# Mutating an antibody Fv against a DUF2922 domain-containing protein

The target was a DUF2922 domain-containing protein from Chloroflexota.

Target sequence: MLMHDTKLLHVRFNGYSEELALDTLALRPNASDAELRVALAKHYDCAVEALDDYVVVREPQAIIIRPVAFYG

Starting Fv, numbered sequentially along each chain: VH: EVQLVESGGGLVQPGRSLRLSCTTSGFKFSKTIISWFRQAPGKGLEWVGFIRSKFRGYTAEYAAFVKGRFTISRDDSRSIAYLQMTSLKPEDTAVYYCSRIDKEERGFKYWGQGTLVTVSS VL: DILMTQTPLSLSVTPGQPASISCKSSQSLVDEFGFNLLYWYLQKPGQSPQLLIYEASNRASGVPERFSGSGSGTDFTLKIRRVEAEDVGVYYCMQLFEMPPTFGQGTKVEIK

This is the structural model for those sequences.
């Protein structure tokens, strides 16, 4: 299935990586870090605080969310 | 301002135990990873271990040289992390630092001044 | 464990002249997102380590512009365009790519 010009969210969570379209999560391209964490906590069915040691790195073509240290 | 202050160092005999404290202020301690590092006199830096936040289950990771002798713990209500050291050896002689990772610069940016542990007969 | 090798181990520099420090890792530090998980620290005499460069090439806040980092994969360089007296100390590279975090052996920088 083709995705039309949507910015991708690249996530490393609990040792597993995936790419998610922002619009699939009902997020705007300018979503705040807090909005991203809330949407991802809902997606992964975890407390938002479980993402407290994750970082949001914004690149021209993607938004990356990963643990701040060691992929785990 | 962000502060970390290590304490509890001193001279101990081999085989004995010592608990170091990392007292913190100026940030949301409960939301952070706290790491311990050490530096033997005249030598380089070495990672000891770290402890994750409550919502990561307070899990801890340790360097291989620890071999079960050290335990990292934390008291979120007091904003203090601990390094419990047992079965101390002369090679454990070092300045011990605690450090907080920074989410914007994604590395260990904030360090205490260190506390010296000397293990000698 | 990832071995981090620094060269030179000691460097004596005339004030105002450039300095360059190499750090080589025993395996690639490029993560799945394309970031190089390589960090540079300065430990001034009698002080704690100070973060200079994060993820190979980004200056930490408050770090003077004369410091720059470059490199990718296994080969990384810290450069000081014009060394000042306050830059003396031991420089370390460190990787956060995999457990355990490991440091280079350090490069002592002195003014001659």

All structures and binding effects described here were computed, and none was measured.

## Heavy-chain K31->E

Heavy-chain K31->E, in CDR-H1, was predicted to weaken binding. The lysine had rested against the target's D52 and formed a salt bridge with it, whereas the mutant could not be placed reliably on the target. Reversing the charge probably turned an attraction into a repulsion. The starting design remained the parent.

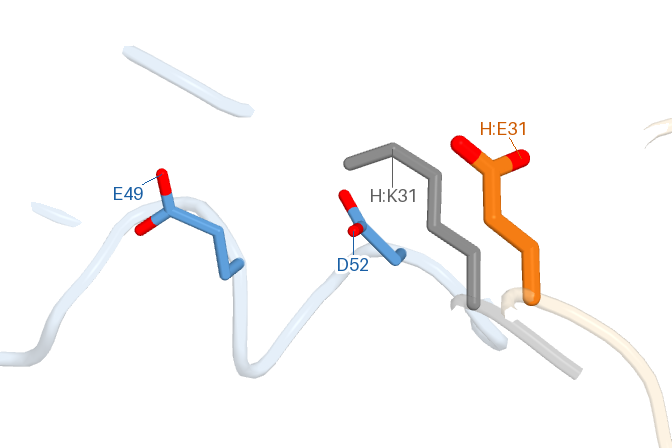
Heavy-chain K31->E, with the old side chain in gray, the new one in orange and target residues E49 and D52 in blue. The close-ups each come from a single predicted structure, whose polar contacts are dashed; the text follows the consensus of the predictions, so the two can differ.

## Heavy-chain F55->S / light-chain L37->Y

With heavy-chain F55->S / light-chain L37->Y, predicted affinity increased greatly. In CDR-H2, the serine kept the phenylalanine's contact with target E49 and added a hydrogen bond to its backbone. In CDR-L1, the leucine had touched target Y71, while the tyrosine lay against target R66 and A69 and hydrogen-bonded to R12 and R66. Light-chain D31 also gained a salt bridge with target R12.

Tyrosine plausibly suited this spot because its ring can lie along an arginine while its hydroxyl accepts hydrogen bonds, though neither mutation was tested alone. Both were carried forward in the new parent.

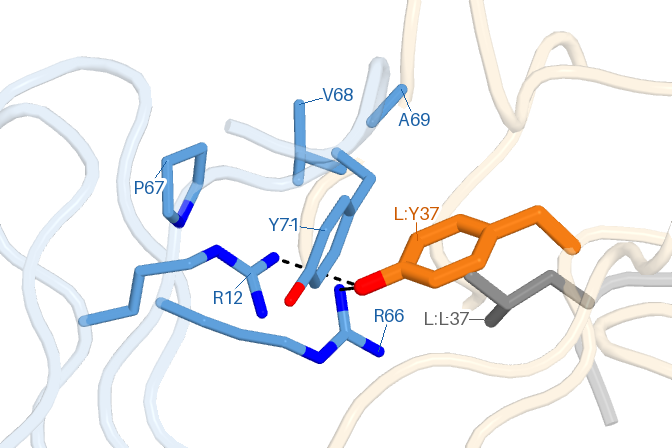
Light-chain L37->Y with target residues including R12, R66, A69 and Y71.

## Light-chain F97->Y

Light-chain F97->Y, in CDR-L3, left predicted affinity essentially unchanged. The phenylalanine had contacted target Y71 and shared a backbone-to-backbone hydrogen bond with it, while the tyrosine only grazed target F70 and Y71. The contacts do not explain why this loosening cost so little. The parent kept its phenylalanine.

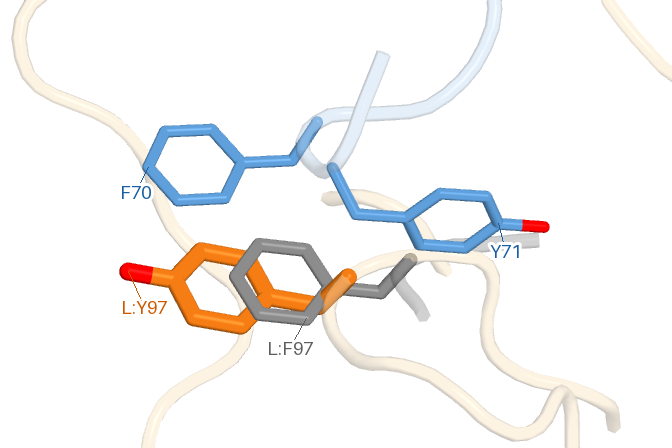
Light-chain F97->Y beside target F70 and Y71.

## Heavy-chain G107->M

Heavy-chain G107->M was far inferior by the score and was discarded. This CDR-H3 glycine had no lasting contact with the target, yet the mutant had no dependable binding pose. Lost contacts therefore cannot explain the result. The loop may have needed glycine's backbone freedom, or lacked room for a side chain.

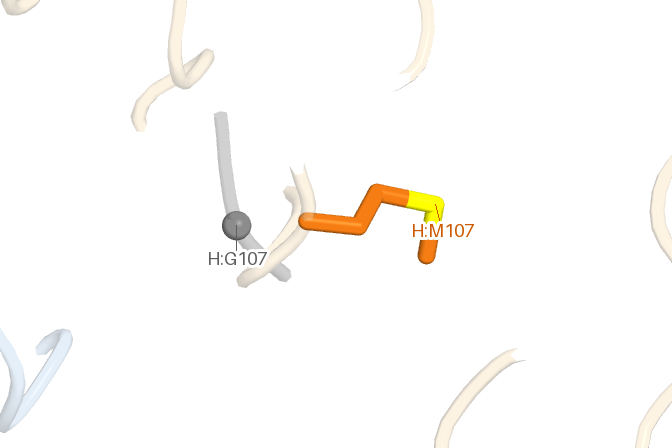
Heavy-chain G107->M, with no target residue near enough to be drawn.

## Heavy-chain R106->M / light-chain Y37->L / L96->H

Heavy-chain R106->M / light-chain Y37->L / L96->H was predicted to weaken binding severely. In the parent, heavy-chain R106 in CDR-H3 lay on target V55 and V57, despite the like charge of target R66 nearby. Light-chain L96 in CDR-L3 touched target A69 and F70, with a backbone hydrogen bond to the latter.

The mutant's position on the target was uncertain. Losing the hydrogen bonds of light-chain Y37 or putting a polar histidine against hydrophobic residues could each have contributed. None of the mutations was kept.

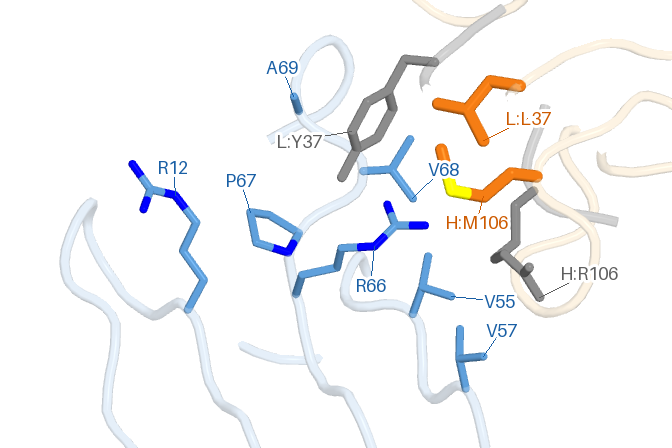
Heavy-chain R106->M / light-chain Y37->L with target residues including R12, V55, V57, R66 and A69.

## Heavy-chain S55->F / D102->N / K103->L

Heavy-chain S55->F / D102->N / K103->L was superior by the score. The restored phenylalanine gave up serine's hydrogen bond but spread across target A47, E49 and A50. In CDR-H3, position 102 only brushed target V68 before and after. Heavy-chain K103 had touched target V55 and hydrogen-bonded to the backbone of D52, but sat close to the target's positive R37. The leucine settled against target D53 and Y54 instead.

Relief of charge repulsion and broader packing are both reasonable explanations, and they could not be separated. All three mutations entered the new parent.

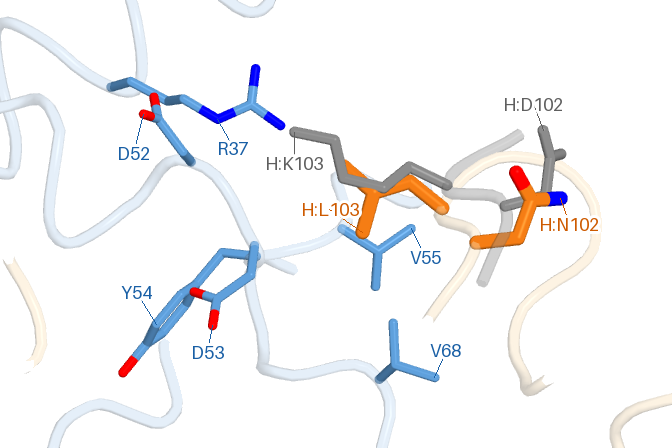
Heavy-chain D102->N / K103->L with target residues including R37, D52, D53, Y54 and V68.

## Heavy-chain I33->V / light-chain Y37->S

Predicted affinity fell sharply with heavy-chain I33->V / light-chain Y37->S. The CDR-H1 isoleucine had leaned on target D53, and the tyrosine had hydrogen-bonded to target R12 while covering R66, A69 and F70. No reliable complex emerged for the mutant. Both side chains shrank, and serine, despite its hydroxyl, probably lacked the tyrosine's reach. The parent was retained.

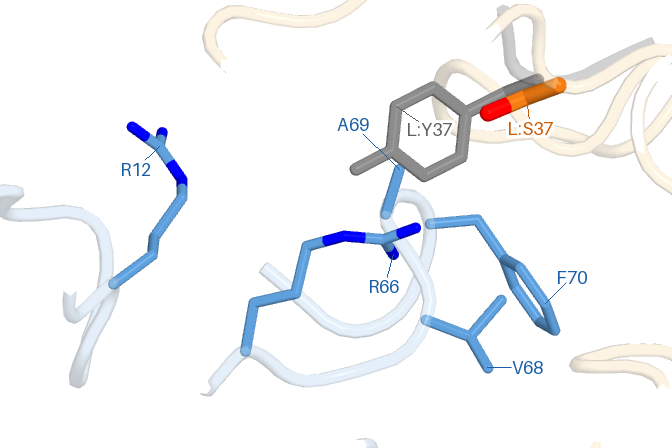
Light-chain Y37->S with target R12, R66, V68, A69 and F70.

## Light-chain D31->N / F35->Y / Y39->W

Light-chain D31->N / F35->Y / Y39->W, all in CDR-L1, was much inferior by the score and was dropped. The aspartate had formed a salt bridge with target R12 and touched F70, whereas the neutral asparagine only contacted target Y71. Tyrosine at 35 preserved the packing on target V57, I64 and R66 and added a hydrogen bond to E59. Position 39 went from grazing target V68 to having no persistent contact.

The lost salt bridge is a plausible cause, although the bulky tryptophan may also have disturbed its neighbours. The extra hydrogen bond did not rescue the combination.

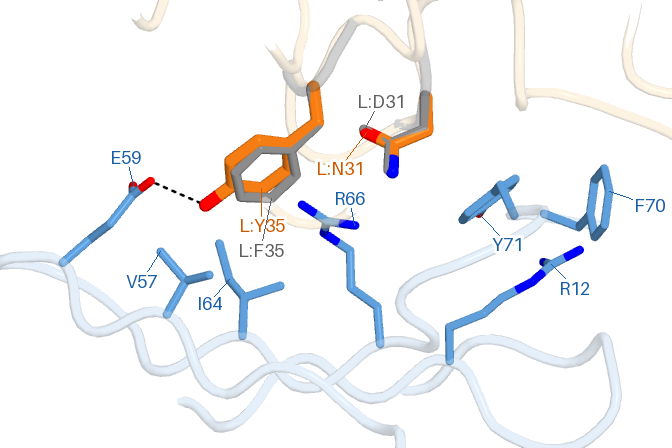
Light-chain D31->N / F35->Y with target residues including R12, V57, E59, I64 and R66.

## Heavy-chain I33->V / light-chain F33->P

Heavy-chain I33->V / light-chain F33->P was predicted to weaken binding greatly. In the parent, the isoleucine met target D53 and the CDR-L1 phenylalanine lay on target H10 and I64. The mutant found no convincing pose. Proline removes the aromatic surface and constrains the backbone, which may have distorted the loop. However, the valine had now appeared in two poor mutants and could also have been responsible. Neither mutation was kept.

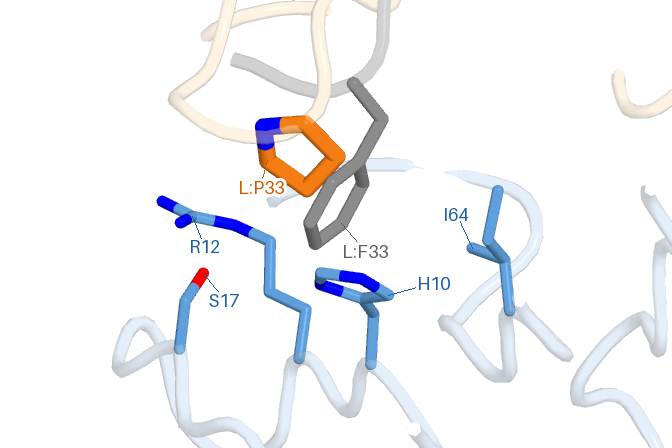
Light-chain F33->P with target H10, R12, S17 and I64.

## Heavy-chain I101->L / R106->A

Heavy-chain I101->L / R106->A, both in CDR-H3, caused a large decrease in predicted affinity. Leucine maintained the isoleucine's contact with target V68. Alanine lost the arginine's packing on target V55 and only skimmed V68. Farther away, heavy-chain F55 lost contact with target A47 and A50.

The arginine's long side chain may have been worth more than its repulsion from target R66 cost, though the leucine could also have shifted the loop. The parent stayed as it was.

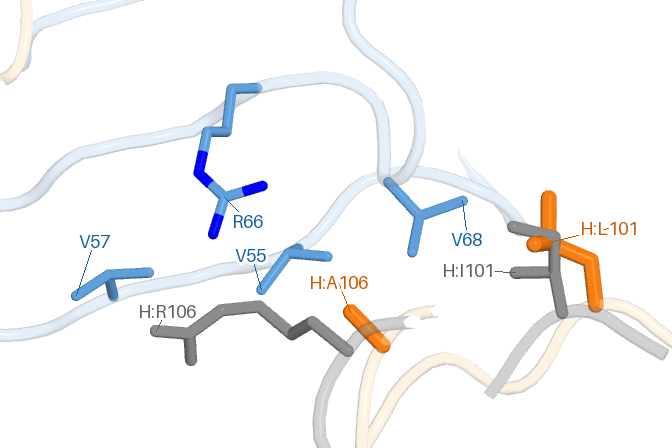
Heavy-chain I101->L / R106->A with target V55, V57, R66 and V68.

## Heavy-chain L103->W / light-chain F35->Y / Y37->A

Heavy-chain L103->W / light-chain F35->Y / Y37->A was far inferior by the score and was set aside. The three replaced residues had covered much of the site: the leucine on target D53 and Y54, the phenylalanine on target V57, I64 and R66, and the tyrosine on target R12, R66, A69 and F70. The mutant could not be positioned with confidence. Tryptophan may have crowded its site while alanine left a gap.

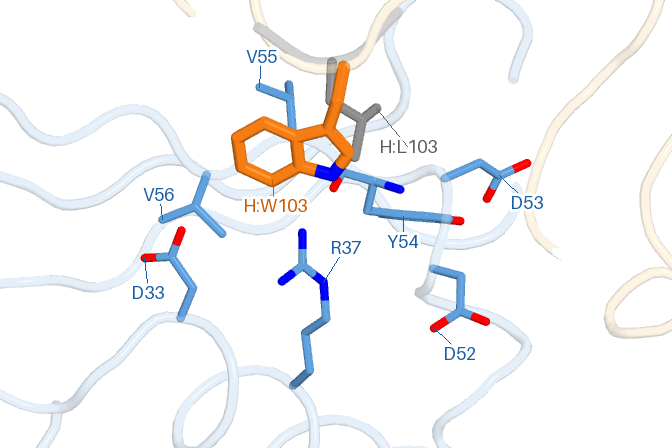
Heavy-chain L103->W, laid onto the parent's pose, with target residues including R37, D53, Y54 and V55.

## Heavy-chain F55->V / light-chain F33->Y

Predicted affinity decreased with heavy-chain F55->V / light-chain F33->Y. Valine still touched target E49 and A50 but no longer reached A47, and the neighbouring heavy-chain R56 lost contact with target A50. The tyrosine kept the phenylalanine's contacts with target H10 and I64 and added R12. Reduced packing by CDR-H2 may have mattered, or the added hydroxyl may have fitted poorly. The parent was unchanged.

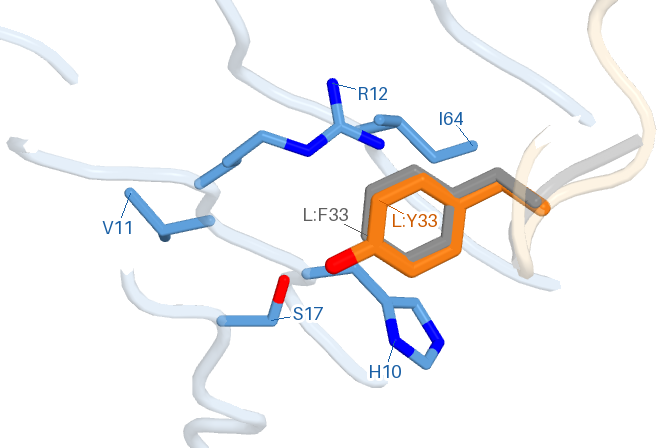
Light-chain F33->Y with target residues including H10, R12 and I64.

## Heavy-chain F50->M

Heavy-chain F50->M, in CDR-H2, was predicted to strengthen binding. The phenylalanine had pressed against target Y71, whereas methionine made only slight contact with target Y71 and G72. The gain clearly belonged to this mutation, but the contacts do not account for it. Perhaps a flexible side chain left more room for the target's C-terminal tail. This mutant became the parent.

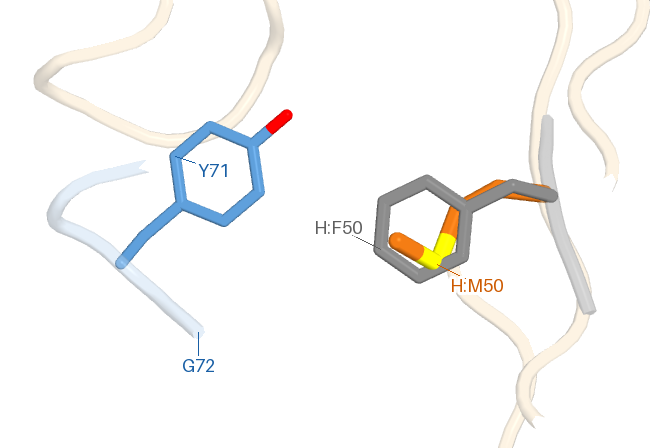
Heavy-chain F50->M beside target Y71 and G72.

## Heavy-chain R56->N / R106->F

Heavy-chain R56->N / R106->F lowered predicted affinity steeply and was not kept. In CDR-H2, R56 had lain against target A50 and D53, forming a salt bridge with the latter, while heavy-chain R106 rested on target V55. The mutant had no trustworthy pose. A short, neutral asparagine cannot make that salt bridge, and a rigid ring may have been a poor substitute for arginine at 106.

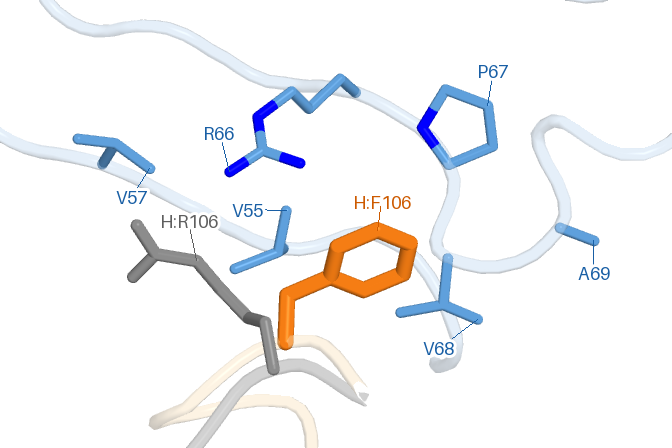
Heavy-chain R106->F with target residues including V55, V57, R66 and V68.

## Heavy-chain F55->W

Heavy-chain F55->W was about level with the parent by the score. Tryptophan retained the contacts with target E49 and A50 but lost A47, suggesting that a larger ring was tolerated and that touching target A47 was not essential. The phenylalanine stayed.

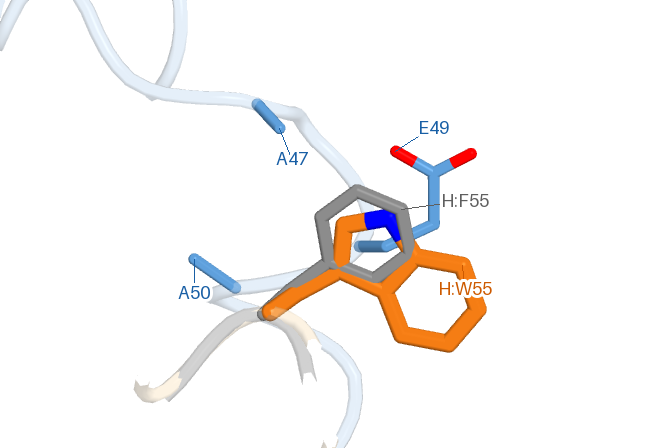
Heavy-chain F55->W with target A47, E49 and A50.

## What the target wants from a binder

The best design carried heavy-chain F50->M / D102->N / K103->L / light-chain L37->Y. It was far superior to the start by the score, and its interface was predicted with confidence.

Final sequence: VH: EVQLVESGGGLVQPGRSLRLSCTTSGFKFSKTIISWFRQAPGKGLEWVGMIRSKFRGYTAEYAAFVKGRFTISRDDSRSIAYLQMTSLKPEDTAVYYCSRINLEERGFKYWGQGTLVTVSS VL: DILMTQTPLSLSVTPGQPASISCKSSQSLVDEFGFNYLYWYLQKPGQSPQLLIYEASNRASGVPERFSGSGSGTDFTLKIRRVEAEDVGVYYCMQLFEMPPTFGQGTKVEIK

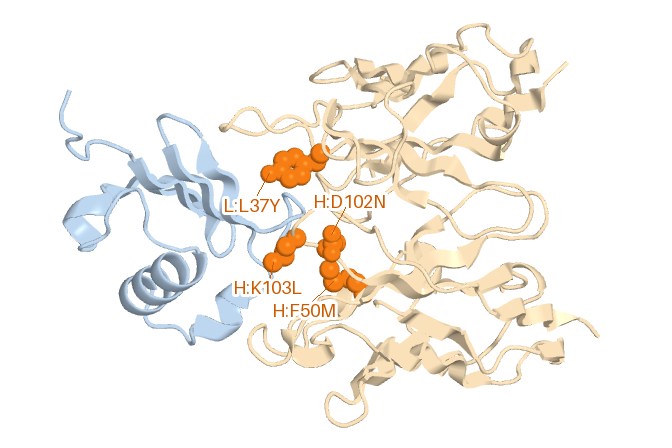
The whole final complex, with the target in pale blue, the binder in pale orange and side chains that differ from the start as orange spheres.

The predictions favor positive heavy-chain residues facing the target's acidic patch, with K31 at target D52 and R56 at target D53. The light chain supplied the opposite charge, with D31 and E32 at target R12 and E55 at target R66. Light-chain Y37 hydrogen-bonded to both target arginines, and every mutant that replaced it fared much worse, though always alongside other mutations.

Around these polar contacts, the predictions favor hydrophobic packing. Light-chain F33 and F35 covered the target's strands around I64, while light-chain L96, F97, M99 and P101 met its tail from A69 to Y71. On the heavy chain, the favored set was I33 at target D53, I101 at target V68, L103 near target Y54, an aromatic ring at 55 and methionine rather than phenylalanine at 50.

The clearest things to avoid, each tested alone, were an acid at heavy-chain 31 and a bulky replacement for heavy-chain G107. Combined mutants also argue against neutralizing salt bridges, shrinking light-chain Y37 or replacing heavy-chain R106 merely because it sits near a like charge.